# Reshaping an antibody against Sfri_1738

The target is Sfri_1738, a YcgL domain-containing protein from Shewanella frigidimarina. Its site combines largely hydrophobic strands with a loop rich in charged residues.

Target sequence: MICAVYKSGRRADTYLFVKKRDVFDDVPEPLMEMFGSKTLVMIVPLSKRDHLGIADIDKVKVALVEQGYYLQIPPPQINLLEQHKQELAFKK

Starting antibody Fv: VH: EVQLVQSGAEVKKPGSSVKVSCKASGYTFTDSYMHWVRQAPGQGLEWIGEIDARSGKTNYNQKFKDRATLTVDKSTSTAYMELSSLRSEDTAVYYCAREGFLTPDGGQFDIWGQGTLVTVSS VL: DIQMTQSPSSVSASVGDRVTITCKASQGIEEFVAWYQQKPGKSPKLLIYAYSLLASGVPSRFSDSGSGTDFTLTISSLQPEDFATYFCQQDLSVLYTFGGGTKVEIK

Predicted complex (target, then binder):
Amino acid sequence: MICAVYKSGRRADTYLFVKKRDVFDDVPEPLMEMFGSKTLVMIVPLSKRDHLGIADIDKVKVALVEQGYYLQIPPPQINLLEQHKQELAFKK
Amino acid sequence: EVQLVQSGAEVKKPGSSVKVSCKASGYTFTDSYMHWVRQAPGQGLEWIGEIDARSGKTNYNQKFKDRATLTVDKSTSTAYMELSSLRSEDTAVYYCAREGFLTPDGGQFDIWGQGTLVTVSS
Amino acid sequence: DIQMTQSPSSVSASVGDRVTITCKASQGIEEFVAWYQQKPGKSPKLLIYAYSLLASGVPSRFSDSGSGTDFTLTISSLQPEDFATYFCQQDLSVLYTFGGGTKVEIK
Repeated sequence: MICAVYKSGRRADTYLFVKKRDVFDDVPEPLMEMFGSKTLVMIVPLSKRDHLGIADIDKVKVALVEQGYYLQIPPPQINLLEQHKQELAFKK
Repeated sequence: EVQLVQSGAEVKKPGSSVKVSCKASGYTFTDSYMHWVRQAPGQGLEWIGEIDARSGKTNYNQKFKDRATLTVDKSTSTAYMELSSLRSEDTAVYYCAREGFLTPDGGQFDIWGQGTLVTVSS
Repeated sequence: DIQMTQSPSSVSASVGDRVTITCKASQGIEEFVAWYQQKPGKSPKLLIYAYSLLASGVPSRFSDSGSGTDFTLTISSLQPEDFATYFCQQDLSVLYTFGGGTKVEIK
């Protein structure tokens, strides 16, 4: 399975995976509006890797089959002090 | 700024080993694969192998699999290539290169280290 | 392994010339080819990757074409900074292989 990956012009570090280059029929219109301009950044065979950056390829494959696209947003930024505090609170 | 900074040049005798380091900065080290490529003087590029900085999983060019060892240290964002049983034909510049998936620069091997000259001589 | 056979091994050209470099894969790789530029004493620099995508900051005078086994890098109007050695690379499988290189020299 080959997919096309687009970078959002409107949202930082946000990527849209679709089954075919230049085909967005399965992507909801509100998502396309949020995404803004889109730049093709790669076409990739999904069997090549276990992950692409933070994206889990098995999850990407499932999303492409079930809904026709996969949206990757960046994880929330948590500084090390804040993360440490959360870990301590979680252990209590 | 994304950078890969390699350890300095080395002179080795046949039969010995060399370990080259490649320190990454400016990106999340565990999100990508690190590759090692060598270039003998006046020659082309030869892929040695790769390591997934997240899992430590490796793939090697069959030519090198019995002599090359790729490792990472996540705590220092540093990749290592060790080549054992050195021969004179192992004299080359050794490069580390990042695989640039889902990055601003995109593509394969989008960032390269400066290279490390390893000279193997009697 | 997929072998990449690159030709010519060298080209003599003048500023402003159109330069064409070819690369042939030993088996079909669709459009999964990458091209690199290397200047003496420097690391390779990515120019073009799979499906003819230009790497960031690469001038539009660089383009490629081809599918399957036969690929071409074209420099439409050679500039002084383009005198270098160029390598193709198959990008389909993880066991990466490079072409032998093409040195573009001043005529």

The strands include Tyr15, Phe17 and Leu40 to Ile43, and the loop runs from Lys48 to Ile54. Binder residues are marked heavy or light, and unmarked residues are the target's. Numbering is sequential along each chain, not by an antibody scheme.

Every structure and outcome here is computed rather than measured. Each variant is compared with the parent, the best design so far.

## Variant 1

Heavy Gly100 grazes Met42. Is heavy G100Y worth synthesizing for tighter binding?

Probably not; predicted binding looks unchanged, and the parent stays. The tyrosine finds no lasting partner, so its bulk seems to add little.

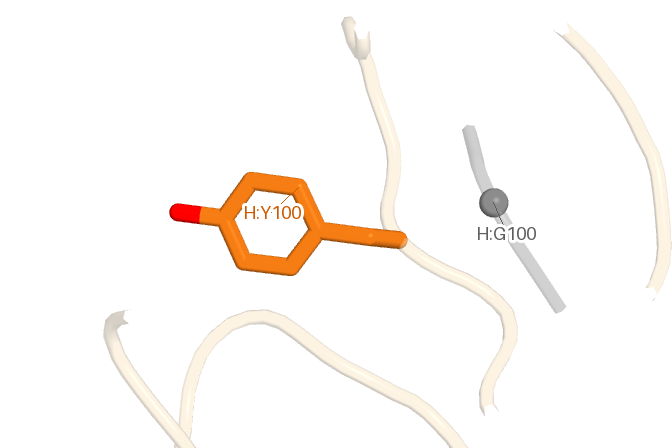
Heavy G100Y, with the old side chain gray and the new orange; target residues, blue in close-ups, are too distant to appear. Throughout, dashed lines are the polar contacts of just the one model drawn; the text counts only contacts that most of the models share.

## Variant 2

Heavy Arg54 contacts His51 and Gly53, heavy Leu102 lies against Tyr15 and Phe17, and light Val94 meets Lys48. What verdict would you give heavy R54V + heavy L102W + light V94D?

Strongly unfavourable; predicted binding falls steeply, and the parent stays. The complex cannot be modelled reliably, so contacts offer no explanation.

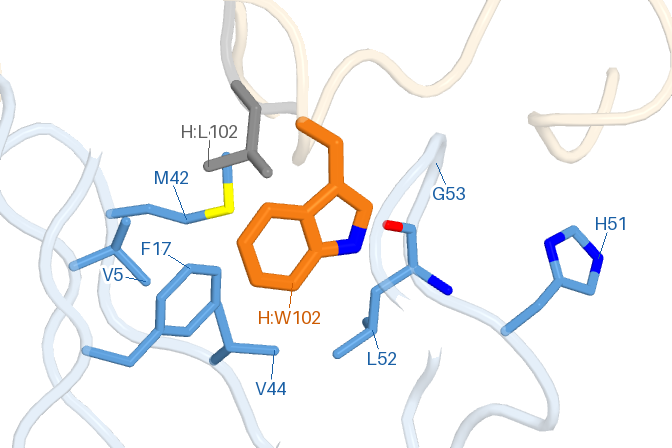
Heavy L102W among target residues including Val5, Phe17, Met42 and Leu52.

## Variant 3

Heavy Lys57 forms a salt bridge with target Asp50, heavy Pro104 has no steady partner, and light Tyr49 touches Met42 and hydrogen-bonds to the Val41 backbone. If heavy K57N + heavy P104Q + light Y49F were the only changes, would binding remain the same?

No, it is predicted to decrease, so the swaps are dropped. The salt bridge and hydrogen bond vanish, though light Phe49 still touches Val41, and heavy Gln104 only brushes Lys7 and Val41. Either polar loss could contribute.

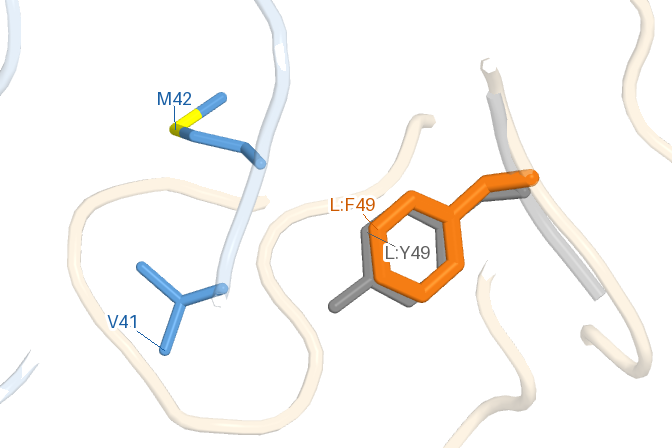
Light Y49F beside target Val41 and Met42.

## Variant 4

Heavy Asp31 rests on Gly53, heavy Thr103 grazes Tyr15, and light Ala55 makes no steady contact. What does heavy D31Y + heavy T103S + light A55Q do to affinity?

It raises predicted affinity, and this variant becomes the parent. Heavy Tyr31 covers Gly53 and Ile54 and forms a backbone-to-backbone hydrogen bond with Gly53, while the other two residues gain no contacts. A ring plausibly suits this uncharged patch better than a carboxylate, but no swap is tested alone.

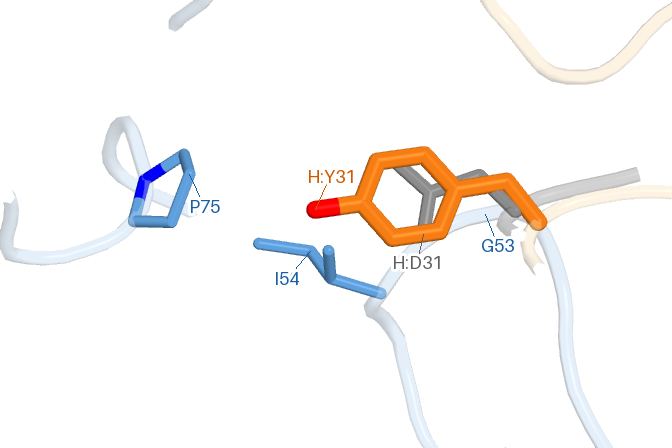
Heavy D31Y with target Gly53, Ile54 and Pro75.

## Variant 5

Heavy Arg54 contacts His51 and Gly53, heavy Glu99 pairs with Arg49, and heavy Leu102 nestles among Val5, Tyr15, Phe17, Met42 and Leu52. Is the interaction likely to be reinforced by heavy R54N + E99W + L102M?

No, it is predicted to be badly undermined; the parent stays. Heavy Trp99 touches Arg49 and Leu52 but cannot form a salt bridge, heavy Met102 shifts to Gly53, and heavy Asn54 only skims His51. Lost charge pairing and hydrophobic packing may both matter.

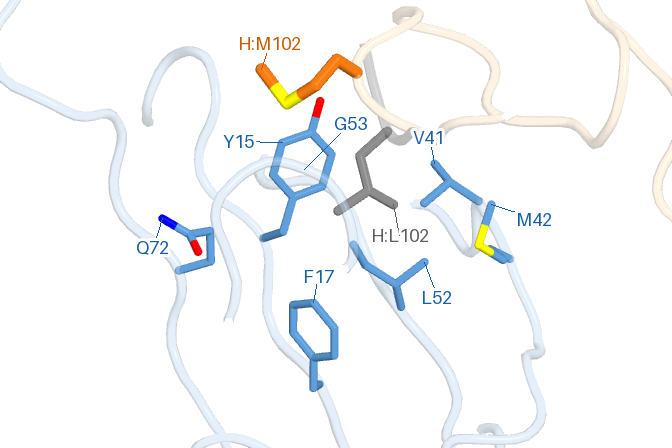
Heavy L102M with target residues including Tyr15, Phe17, Leu52 and Gly53.

## Variant 6

Heavy Leu102 fills that hydrophobic pocket, its backbone hydrogen-bonded to Tyr15. Is heavy L102M alone worth making for tighter binding?

No, it is expected to bind worse, and leucine stays. Methionine keeps the hydrogen bond and most neighbours but loses Met42, while heavy Arg54 and heavy Phe101 release Gly53. The pocket may prefer compact, branched leucine to a longer, more flexible chain.

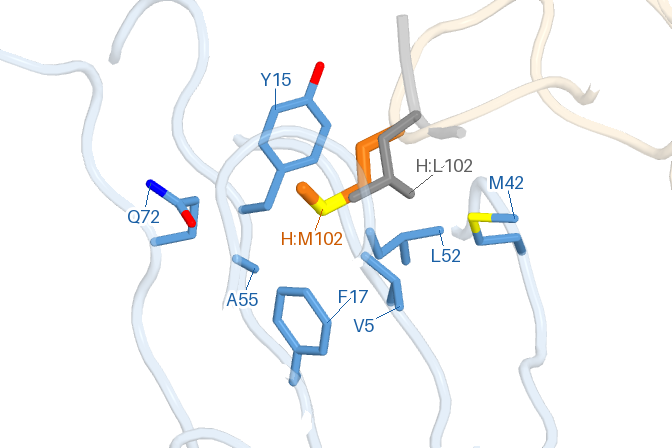
Heavy L102M amid target residues including Val5, Tyr15, Phe17 and Met42.

## Variant 7

Heavy Gln108 brushes Lys48, while heavy Phe109 and light Leu95 have no steady target contact. How would you judge heavy Q108A + heavy F109L + light L95P?

Mildly favourable; predicted binding rises slightly, and all three swaps carry forward. None of the new residues engages the target, and light Tyr96 loses hydrogen bonds to Lys48 and Arg49. The contacts do not explain the gain.

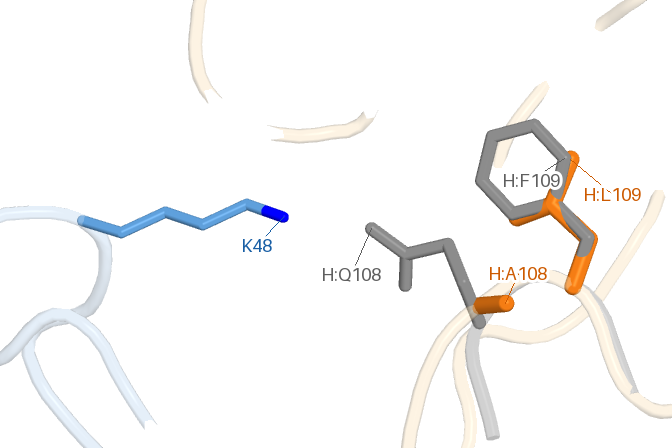
Heavy Q108A + F109L with target Lys48.

## Variant 8

Heavy Ser103 grazes Asp13 and Tyr15, while heavy Ala53 and light Gln55 lack steady partners. Would binding remain the same with heavy A53P + heavy S103T + light Q55A?

Yes, it is predicted to stay about level, so the parent stands. Heavy Thr103 hydrogen-bonds to Tyr15 and heavy Gly106 to the Val41 backbone, but heavy Phe101 leaves Gly53. These changes may offset one another.

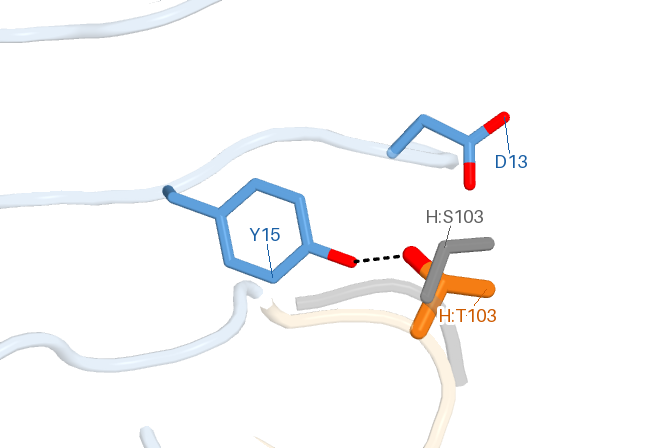
Heavy S103T beside target Asp13 and Tyr15.

## Variant 9

Heavy Tyr31 covers Gly53 and Ile54, heavy Tyr33 lies against Arg49 and His51, and heavy His35 just reaches Arg49. What does heavy Y31L + Y33N + H35W do to affinity?

It lowers predicted affinity sharply, and the swaps are dropped. Heavy Leu31 preserves its position's contacts, but heavy Asn33 only skims His51, heavy Trp35 has no steady partner, and heavy Glu50 loses its salt bridge to Arg49. Disruption around Arg49 is a likely cause.

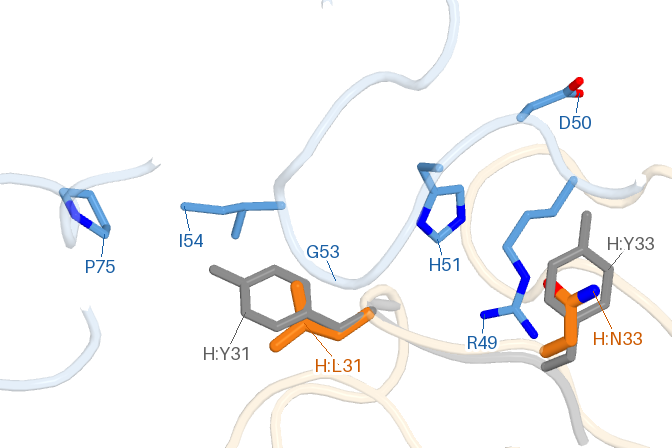
Heavy Y31L + Y33N with target residues including Arg49, His51, Gly53 and Ile54.

## Variant 10

Light Val33 makes no lasting target contact. Is light V33L likely to reinforce the interaction?

No, the modelled interaction is about as strong as before, and the parent stays. Leucine also sits out of contact. Light Phe32 loses Ile2 and light Leu53 loses Val41, apparently at little cost.

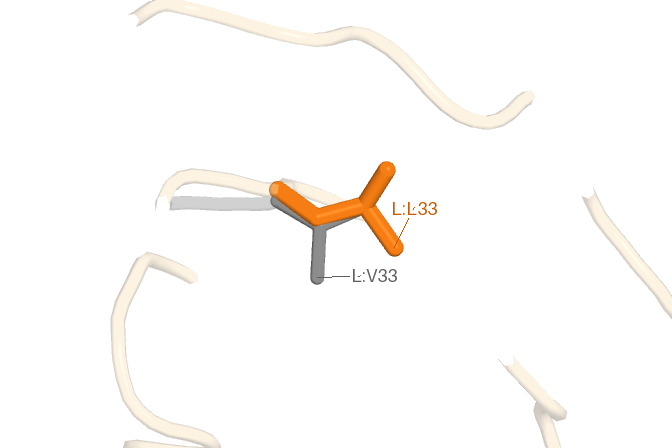
Light V33L, with no target residue near enough to draw.

## Variant 11

Heavy Ser32 lightly touches His51, heavy Ser103 grazes Asp13 and Tyr15, and light Glu30 brushes Ile2. Is heavy S32D + heavy S103T + light E30D worth synthesizing for tighter binding?

Probably not; computed binding hardly moves, and the parent stays. All three contacts remain marginal. Heavy Glu99 gains a salt bridge to Lys48, perhaps balancing the pocket contacts that heavy Leu102 loses.

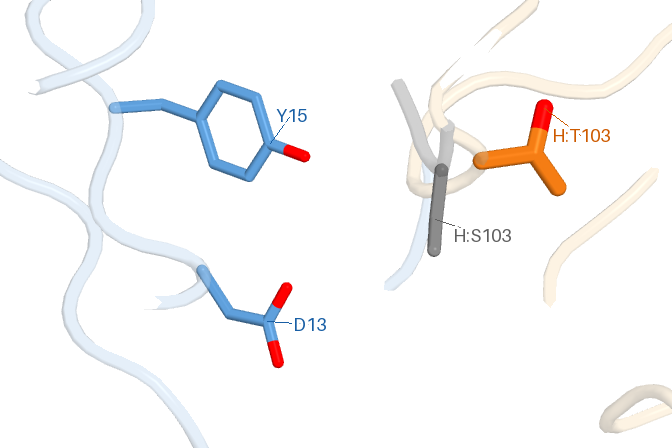
Heavy S103T near target Asp13 and Tyr15.

## Variant 12

Heavy Arg54 leans on His51 and hydrogen-bonds to the Gly53 backbone. What verdict would you give heavy R54S?

Neutral; predicted binding is flat, and arginine stays. Serine hydrogen-bonds to His51, as does the backbone of heavy Tyr31. Neither length nor positive charge appears essential here.

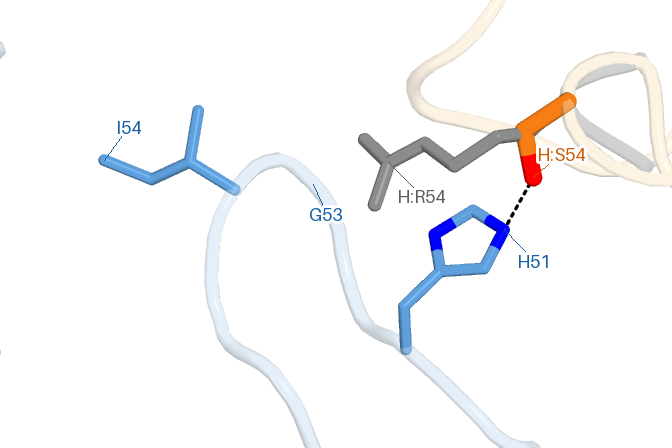
Heavy R54S with target His51, Gly53 and Ile54.

## Variant 13

Heavy Ser32 grazes His51, heavy Ser103 brushes Asp13 and Tyr15, and the backbone of light Asp91 hydrogen-bonds to Lys48. If heavy S32D + heavy S103T + light D91T were the only changes, would binding hold?

No, it is predicted to drop steeply; the parent stays. Light Thr91 keeps the backbone bond, heavy Thr103 drifts toward Met42, and heavy Leu102 loses pocket contacts. Variant 11 tolerates both heavy swaps, so suspicion falls on light D91T, which removes a negative charge near Lys48.

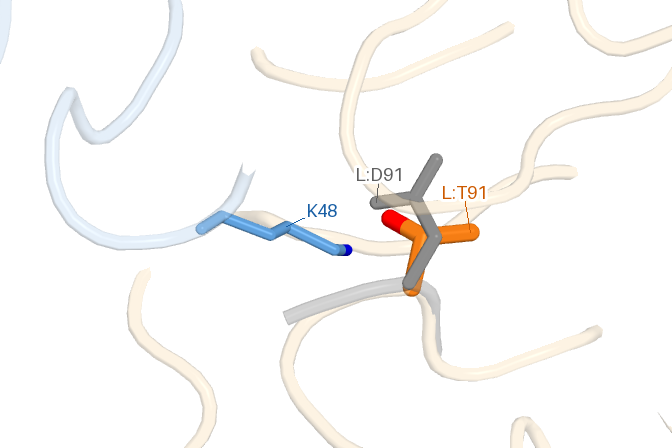
Light D91T beside target Lys48.

## Variant 14

Heavy Glu50 forms a salt bridge with Arg49. What does heavy E50D do to affinity?

It raises predicted affinity, giving a new parent. Heavy Asp50 keeps the bridge, while hydrogen bonds appear from heavy His35 to Arg49 and from heavy Tyr33 to the side chain and backbone of His51. The shorter acid probably lets the target loop settle against these neighbours.

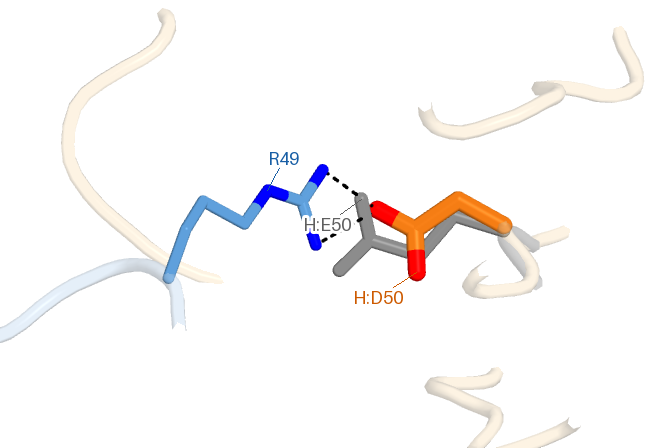
Heavy E50D beside target Arg49.

## Variant 15

Heavy His35 hydrogen-bonds to Arg49, heavy Arg54 contacts His51 and Gly53, and light Leu53 rests on Leu40 and Met42. Is heavy H35Y + heavy R54N + light L53M likely to reinforce the interaction?

No, it is predicted to weaken greatly, and the parent stays. Heavy Tyr35 still bonds to Arg49, heavy Asn54 retains only His51, and light Met53 trades Met42 for Val41. Heavy Asp50 loses its salt bridge and heavy Tyr33 its bonds to His51, possibly through crowding by the larger ring.

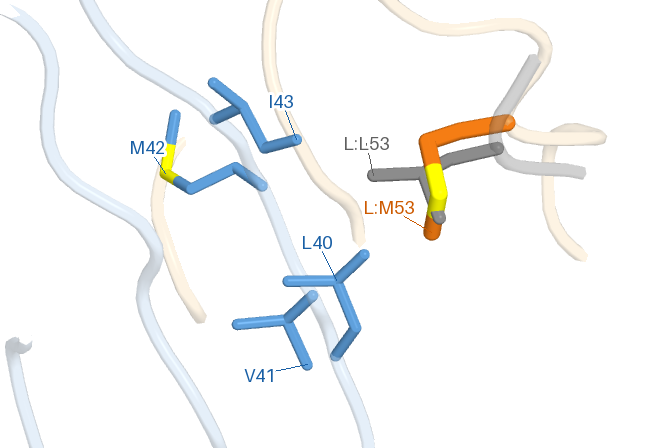
Light L53M with target Leu40, Val41, Met42 and Ile43.

## Variant 16

Heavy Tyr31 covers Gly53 and Ile54, heavy His35 bonds to Arg49, and heavy Arg54 meets His51 and Gly53. How would you judge heavy Y31L + H35E + R54Y?

Strongly unfavourable; predicted binding falls a long way, and the parent stays. Heavy Leu31 keeps the existing contacts and heavy Glu35 forms a salt bridge with Arg49. However, heavy Tyr54 scarcely reaches His51, and heavy Tyr33 loses its hydrogen bonds there. Those losses may outweigh the added charge pairing.

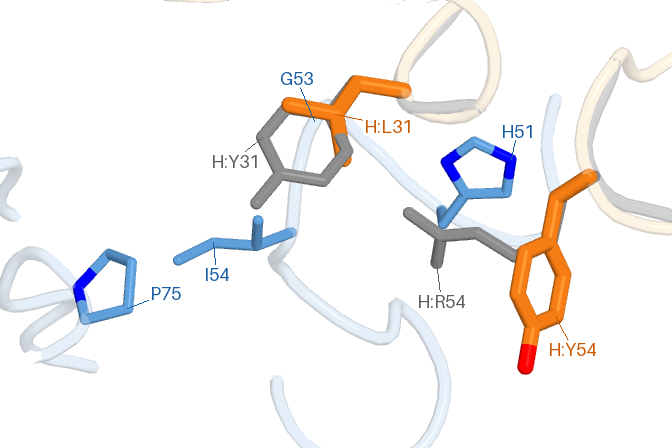
Heavy Y31L + R54Y with target His51, Gly53, Ile54 and Pro75.

## The final design and what the target wants

Variant 14 is the best overall, carrying heavy D31Y + E50D + T103S + Q108A + F109L and light A55Q + L95P. It is predicted to bind far better than the start, with a confidently modelled interface.

Final sequence: VH: EVQLVQSGAEVKKPGSSVKVSCKASGYTFTYSYMHWVRQAPGQGLEWIGDIDARSGKTNYNQKFKDRATLTVDKSTSTAYMELSSLRSEDTAVYYCAREGFLSPDGGALDIWGQGTLVTVSS VL: DIQMTQSPSSVSASVGDRVTITCKASQGIEEFVAWYQQKPGKSPKLLIYAYSLLQSGVPSRFSDSGSGTDFTLTISSLQPEDFATYFCQQDLSVPYTFGGGTKVEIK

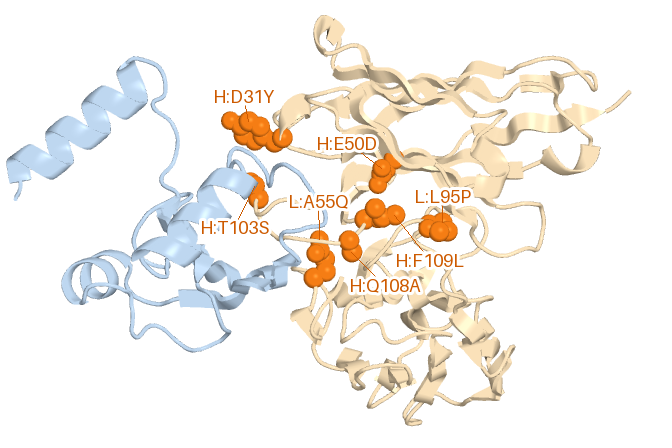
The final complex, with the target pale blue, the binder pale orange and side chains that differ from the start as orange spheres.

The predictions favour acids around the target's basic loop residues: heavy Asp50 and heavy Glu99 at Arg49, and probably light Asp91 near Lys48. At heavy position 50, aspartate outperforms glutamate. Heavy His35 and heavy Tyr33 add hydrogen bonds to Arg49 and His51 respectively, and heavy Tyr31 covers Gly53 and Ile54. Heavy position 54 accepts serine as well as arginine.

On the strands, the predictions favour leucine over methionine at heavy position 102. Light Phe32, light Tyr51 and light Leu53 supply further hydrophobic packing, and light Tyr49 bonds to the Val41 backbone.

They discourage removing salt bridges, placing bulky rings at heavy position 35, and disturbing the contacts of heavy Tyr33, although these warnings rest on combined swaps.